Engineer: The target is the REP element-mobilizing transposase RayT from Algoriphagus, possibly just one domain of it: MPQSLAKVYLHIVFSTKNRISIIQDEVRPLAQAYFVQVGANLGSFTEEIFMMPDHIHWLCTLPRTITIADLVKNVKISSSIKYKELIHRDFEWQKGYGAFSVSQSKLETVKSISKTSWRIIKN

The starting binder is a nanobody, numbered sequentially along its chain: QVQLVESGGGSVQAGGSLRLSCAASGRTSSIDFVAWFRQAPGKERENVAVILSKSGQPYYAESVKGRFTISRDNAKNTVYLQMNSLKPEDTAVYYCAAIVNLDGSPYFRNFIMYWGQGTQVTVSS

Predicted complex (target, then binder):
């Protein structure tokens, strides 16, 4: 158990290259499971994930040992490699991302909105 | 290295329920995910649910969300798919699959999918 407590929740958003609608329903649950597992292996625990056809919303914790930039870079690299196999050979993520802090008191509200629709909370 | 056997398929009237089982044997401790897929005649195989072995967290296809529940019994090495409010559109062969990360890499660079034989589900109107 760590001797320190740090709980930082992030809402991370990024899109497929050129916002191409390439993430198909037929593989979405497994694609989300892979993404969540990669995050967990990096020390980021997922509160919610929603993959839309052309982008992803990821509500997660920031590990204490890496930067936001490193977290996003690593999940993009790993998921891009896997999604070329799982989704489409031309799969790529767009460069860039949004990362927004989420207070613990707002966490359930964000989760609730996400659960009622595949449509994402527009940021 | 992993064998999967599905059971629990059958025929049911629309609005009814069925519970599918996926019993795993072999190197079951190496399984990272268990997923249910289905394939209707003339359609592509689609992933309907997945459960992460470590956390137990599930993800569902939108078409089954709220009606299907994936769960596990670790003592029996068995994953279940509880299917409620069944519709004729749910008619398909249902397959379970186990996903194993072979090299332990945090990036899943090497994985394999083991498949069961499938079980037929038929929902009549």
């Amino acid at each position: 158990m760590p001797q320190s407590l740090a709980k930082v929740y992030l809402h991370i958003v990024f899109s497929t290259k050129n916002r191409i609608s390439i993430i198909q329903d037929e593989v979405r649950p497994l694609a989300q499971a892979y993404f969540v597992q990669v995050g967990a292996n990096l020390g980021s625990f997922t509160e919610e994930i929603f993959m839309m056809p052309d982008h992803i919303h990821w509500l997660c914790t920031l590990p204490r040992t890496i930067t936001i930039a490193d977290l996003v870079k690593n999940v993009k690299i790993s998921s891009s490699i896997k999604y070329k196999e799982l989704i489409h050979r031309d799969f790529e993520w767009q460069k860039g991302y949004g990362a927004f802090s989420v207070s613990q008191s707002k966490l359930e509200t964000v989760k609730s909105i996400s659960k009622t629709s595949w449509r994402i909370i527009k940021n | 290295q992993v064998q999967l056997v599905e059971s629990g398929g059958g025929s049911v009237q629309a609005g009814g329920s069925l519970r599918l089982s996926c019993a795993a044997s072999g190197r079951t401790s190496s399984i990272d995910f268990v997923a249910w897929f289905r394939q209707a005649p003339g359609k592509e195989r689609e992933n309907v649910a997945v459960i992460l072995s470590k956390s137990g967290q599930p993800y569902y296809a939108e078409s089954v969300k709220g009606r299907f529940t994936i769960s596990r019994d670790n003592a029996k090495n068995t994953v279940y798919l509880q299917m409620n409010s069944l519709k004729p559109e749910d008619t398909a062969v249902y397959y379970c699959a186990a996903i194993v990360n072979l090299d332990g890499s945090p990036y899943f660079r090497n994985f394999i999918m083991y498949w069961g034989q499938g079980t037929q589900v038929t929902v009549s109107s």

Where does it sit?

Analyst: Mainly on the target's helix from P29 to N41. The binder's CDR2 covers target P29, A33 and V36, its CDR3 reaches Y34, Q37, S78 and K82, and its framework N47 pairs backbones with target E26. Every structure and outcome here is computed, with nothing measured in a lab. Each trial is compared with the incumbent, the best design so far.

Engineer: Should I expect F108Y with F111L, both in CDR3, to leave binding intact or change it?

Analyst: Change it for the worse, by prediction. Y108 keeps target Y34 and Q37 and adds V38 and N41, while L111 still touches Y34 and K82. Binder F33 loses target L30, but the contacts don't clearly explain the decline.

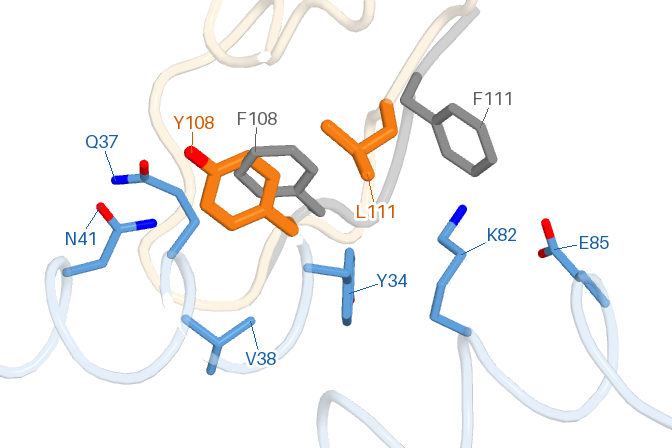
F108Y and F111L near target Y34, Q37 and K82, with old side chains gray, new ones orange and target residues blue. In every panel, a dashed line is a polar contact in that particular model; the text follows the consensus of the predictions, so the two can differ.

Engineer: Is the F111Y variant predicted to bind more strongly?

Analyst: No, far more weakly. F111 lies against target Y34 and K82, and with tyrosine there the complex has no reliable placement. The added hydroxyl may not fit, though no contacts confirm that.

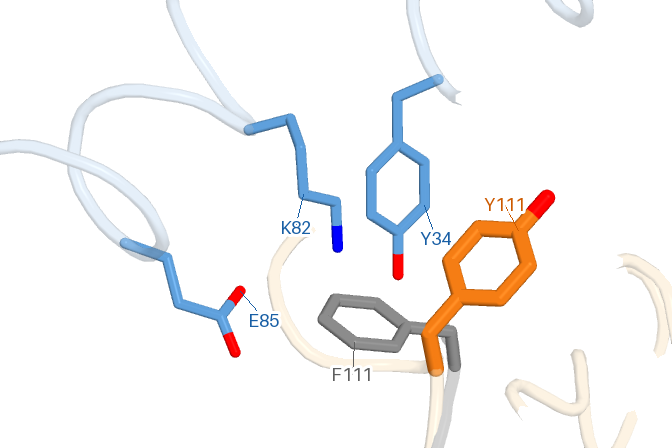
F111Y laid onto the earlier design's pose, beside target Y34, K82 and E85.

Engineer: What's the verdict on Y59I, P106N and F108V together?

Analyst: Unfavourable, with much weaker predicted binding. In the incumbent, CDR2's Y59 spans target P29, Q32, A33, V36 and I49, P106's backbone hydrogen-bonds to N41, and F108 covers Y34 and Q37. The variant finds no dependable pose, and no single swap can be blamed.

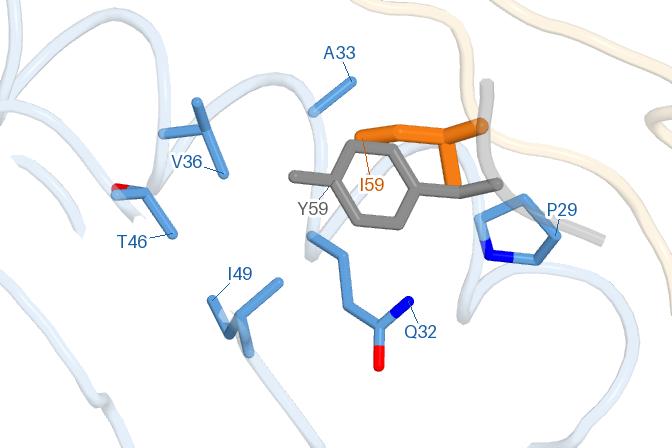
Y59I beside target P29, Q32, A33, V36 and I49.

Engineer: Say what Y59L with Y107L does to the interaction.

Analyst: It loosens the modelled interaction. L59 keeps only target Q32 and A33, which suggests leucine covers this patch less well than a ring. In CDR3, L107 still touches target N74 and S78, trading a hydrogen bond to N74 for one from its backbone to S78.

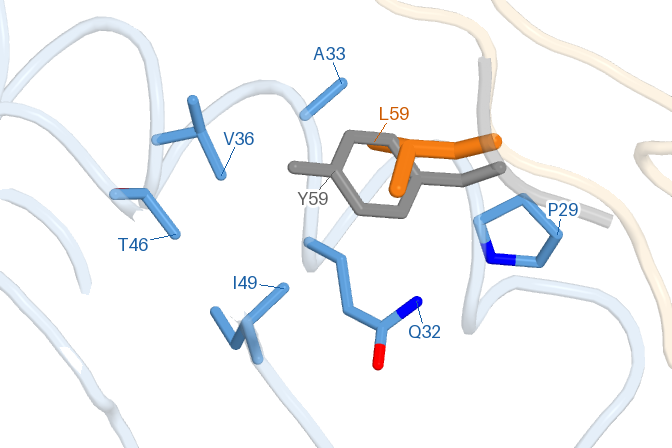
Y59L beside target P29, Q32, A33 and V36.

Engineer: If Y107A were made, would binding suffer?

Analyst: No, predicted binding actually improves, and this becomes the incumbent. The tyrosine's contacts with target N74 and S78 go, and A107's backbone hydrogen-bonds to Y34. Removing bulk may let the loop settle more comfortably against the target.

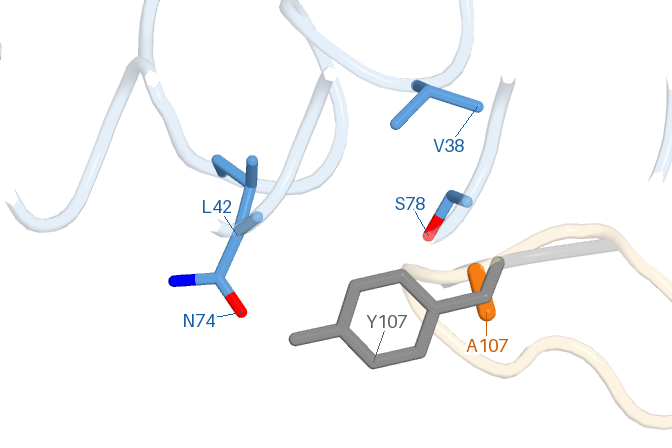
Y107A near target V38, L42, N74 and S78.

Engineer: Is Q57R, in CDR2, a neutral change?

Analyst: No, it's predicted to be highly detrimental. Q57 has no lasting contact with the target, yet with arginine the binder has no convincing pose. The contacts offer no explanation.

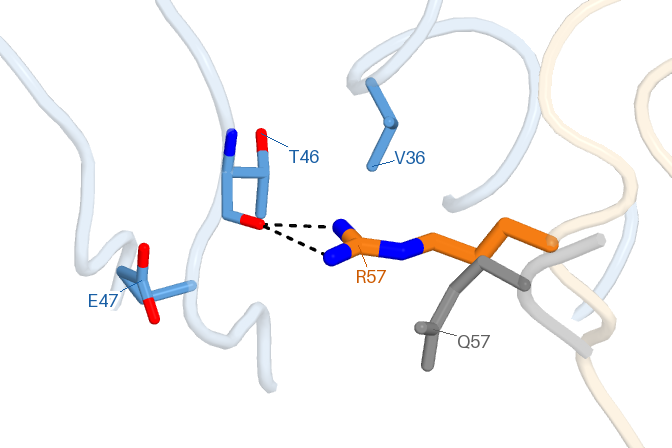
Q57R near target V36, T46 and E47.

Engineer: Should I expect R109S, in CDR3, to change binding?

Analyst: Yes, the prediction changes for the worse. R109 rests on target I81, and its backbone hydrogen-bonds to K82. Serine loses that bond and only grazes I81, so the longer side chain probably helps seat the loop.

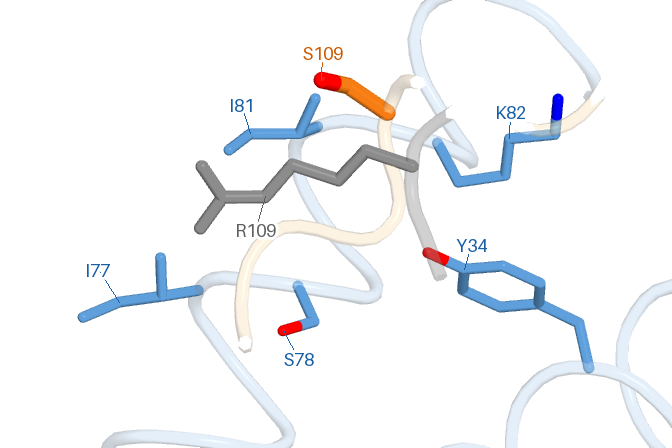
R109S near target Y34, I81 and K82.

Engineer: Is the F108D variant predicted to bind more strongly?

Analyst: No, much more weakly. The phenyl ring lies on target Y34 and Q37, whereas aspartate just brushes Y34. In this design, nothing appears to make up for the lost packing.

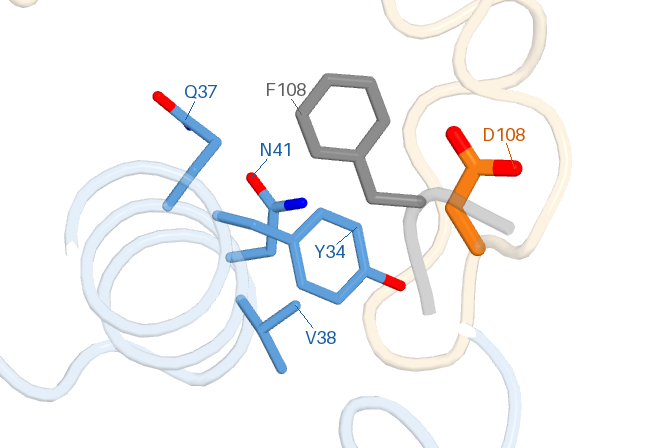
F108D beside target Y34, Q37, V38 and N41.

Engineer: What's the verdict on Y59F, F108D and F111E together?

Analyst: Unfavourable, with weaker predicted binding. F59 keeps all the tyrosine's contacts. E111 still lies on target Y34, and now hydrogen-bonds to it and forms a salt bridge with K82. However, D108 gives up Y34 and Q37, and binder I99 loses target L30. The drop is smaller than with F108D alone, suggesting some compensation.

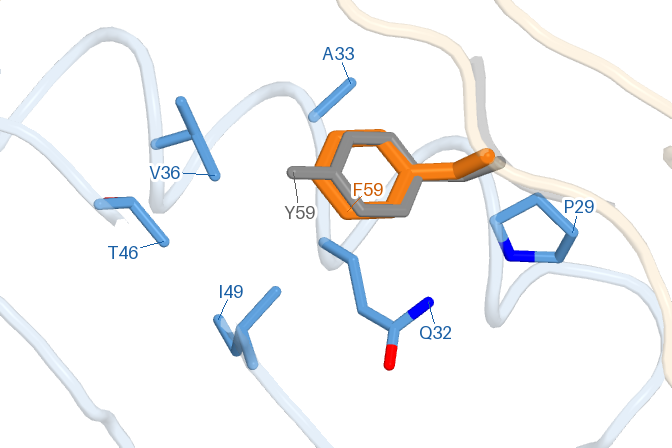
Y59F against target P29, Q32, A33, V36 and I49.

Engineer: Say what P106S with A107N does to the interaction.

Analyst: It greatly loosens the modelled interaction, and the binder shifts. P106 only skims target V38 and N41, and serine makes similarly faint contact. N107 loses the backbone bond to Y34 and hardly reaches S78 and I81. Losing proline's stiffness or alanine's compactness could unsettle the loop.

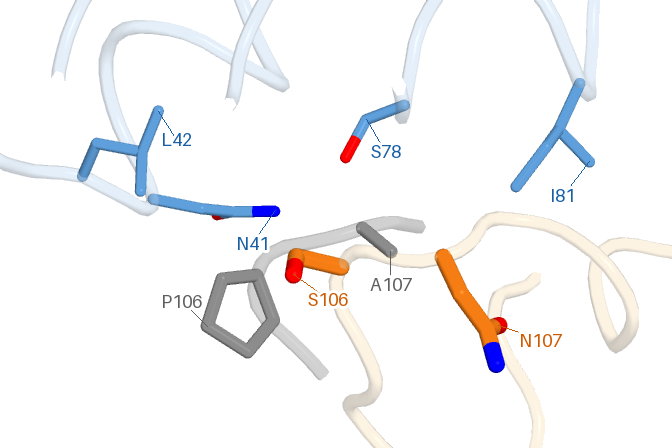
A107N and P106S near target N41, S78 and I81.

Engineer: If F33I, Q57R and Y59F were made together, would binding suffer?

Analyst: No, it's predicted to improve, and all three join Y107A in the incumbent. CDR1's I33 keeps target Y34 but releases L30, A33 and Q37, while framework F37 and N47 now pack against L30. R57 hydrogen-bonds to the backbone of target T46 and E47, and F59 keeps its patch apart from I49. A107's backbone now bonds to target S78. Since Q57R alone fares badly, its effect seems to depend on the accompanying swaps.

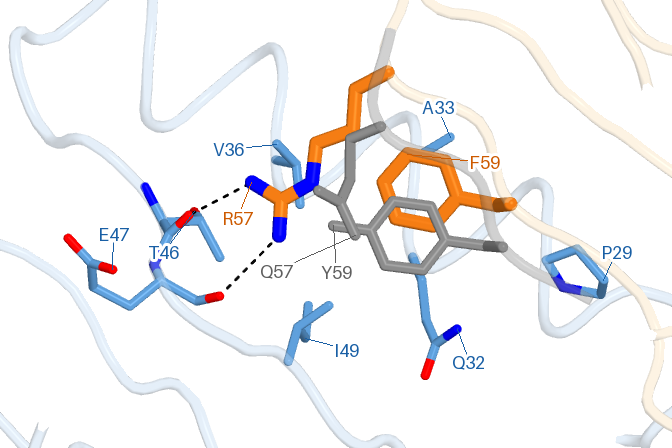
Y59F and Q57R near target P29, V36, T46 and E47.

Engineer: Is the combination of L52F, F59L and A107V neutral?

Analyst: No, it's computed to be severely detrimental, leaving no trustworthy pose. In the incumbent, CDR2's L52 and F59 share target A33 and V36, and A107's backbone bonds to S78. Crowding at 52 or 107 and lost coverage at 59 are all plausible causes.

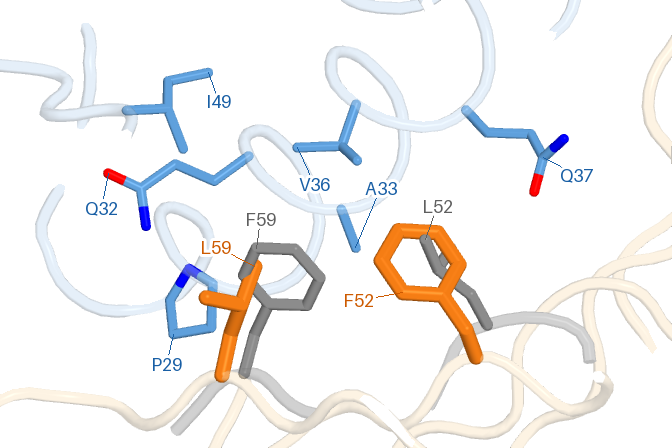
F59L and L52F near target P29, A33, V36 and Q37.

Engineer: Should I expect V50A with F108Y to leave binding intact?

Analyst: Yes, about the same by prediction, so the incumbent stays. CDR2's A50 keeps target L30 but loses P29 and A33. Y108 only grazes the Y34 region that F108 packs against, and binder E62 loses its salt bridge with target K115. Binder I33 picks up L30 and A33, and binder D32 reaches Q37, perhaps offsetting those losses.

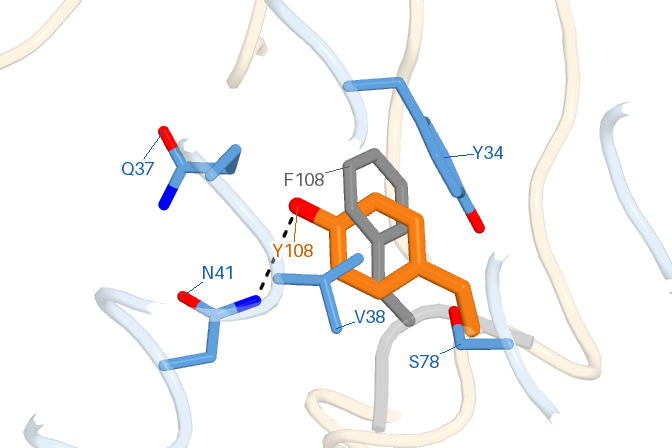
F108Y near target Y34, Q37, V38 and N41.

Engineer: Is the variant with F108D and F111E predicted to bind more strongly?

Analyst: Yes, it appears to, and both swaps are carried forward. F111 touches only target K82 by now. E111 makes a salt bridge there, and both packs on and hydrogen-bonds to Y34, so a carboxylate suits this pair. D108 leaves the interface, but CDR3's L102 takes over target Y34 and Q37. That replacement isn't seen when these swaps accompany Y59F earlier, which may explain the different outcome.

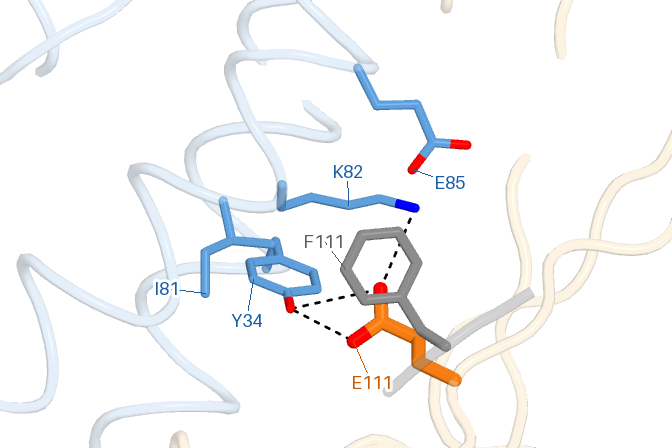
F111E beside target Y34, I81, K82 and E85.

Engineer: What's the verdict on I33K, L102I and D103K?

Analyst: Unfavourable, with far weaker predicted binding and no settled pose. Binder I33 and L102 both rest on target Y34, while D103 scarcely meets N41. A charge at 33 or altered branching at 102 could disturb that packing, but the swaps aren't separated.

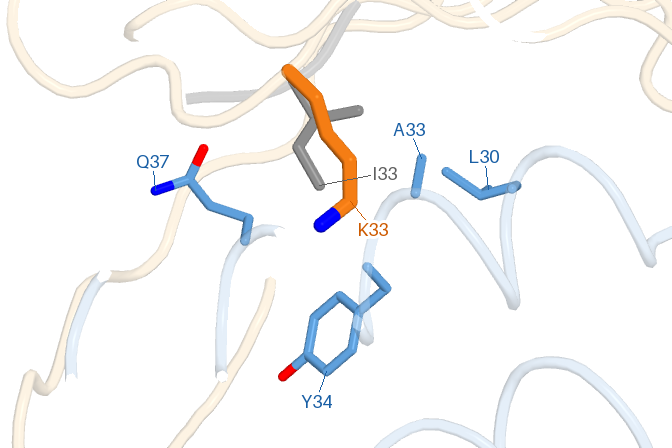
I33K laid onto the earlier design's pose, near target L30, A33, Y34 and Q37.

Engineer: Which design comes out best overall?

Analyst: The one carrying F33I, Q57R, Y59F, Y107A, F108D and F111E. It has a confidently modelled interface and is predicted to bind far better than the start: QVQLVESGGGSVQAGGSLRLSCAASGRTSSIDIVAWFRQAPGKERENVAVILSKSGRPFYAESVKGRFTISRDNAKNTVYLQMNSLKPEDTAVYYCAAIVNLDGSPADRNEIMYWGQGTQVTVSS

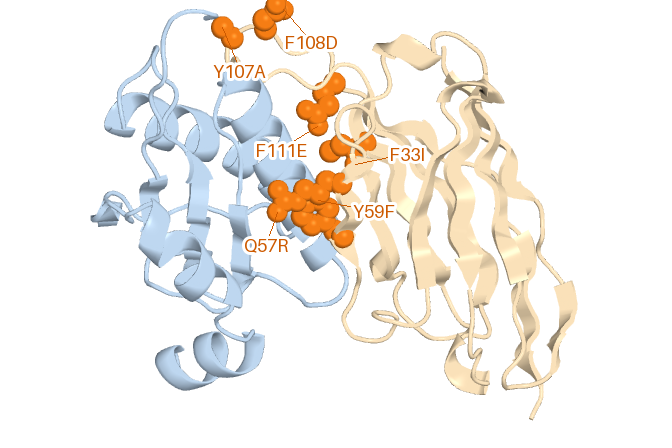
The whole final complex, with the target pale blue, the binder pale orange and side chains that differ from the start as orange spheres.

Engineer: So what does this target want from a binder?

Analyst: The predictions favor nonpolar cover over target P29, L30, A33 and V36, supplied by binder F37, V50, L52 and an aromatic ring at 59. Around target Y34, they favor aliphatic packing from I33 and L102, hydrogen bonds from R109 and E111, and E111's negative charge facing K82. A small residue suits binder position 107. At the edges, binder N47 bonds to the backbone of target E26, R57 to that of T46 and E47, and E62 pairs with K115.

They disfavor tyrosine at 111, serine at 109, and removing the ring at 108 unless something else covers target Y34 and Q37. Aliphatic residues at 59 and lysine at 33 also fare poorly, though only in combinations. R57 and D108 are each disfavored alone yet belong to the best design, so they are best judged together with their accompanying swaps.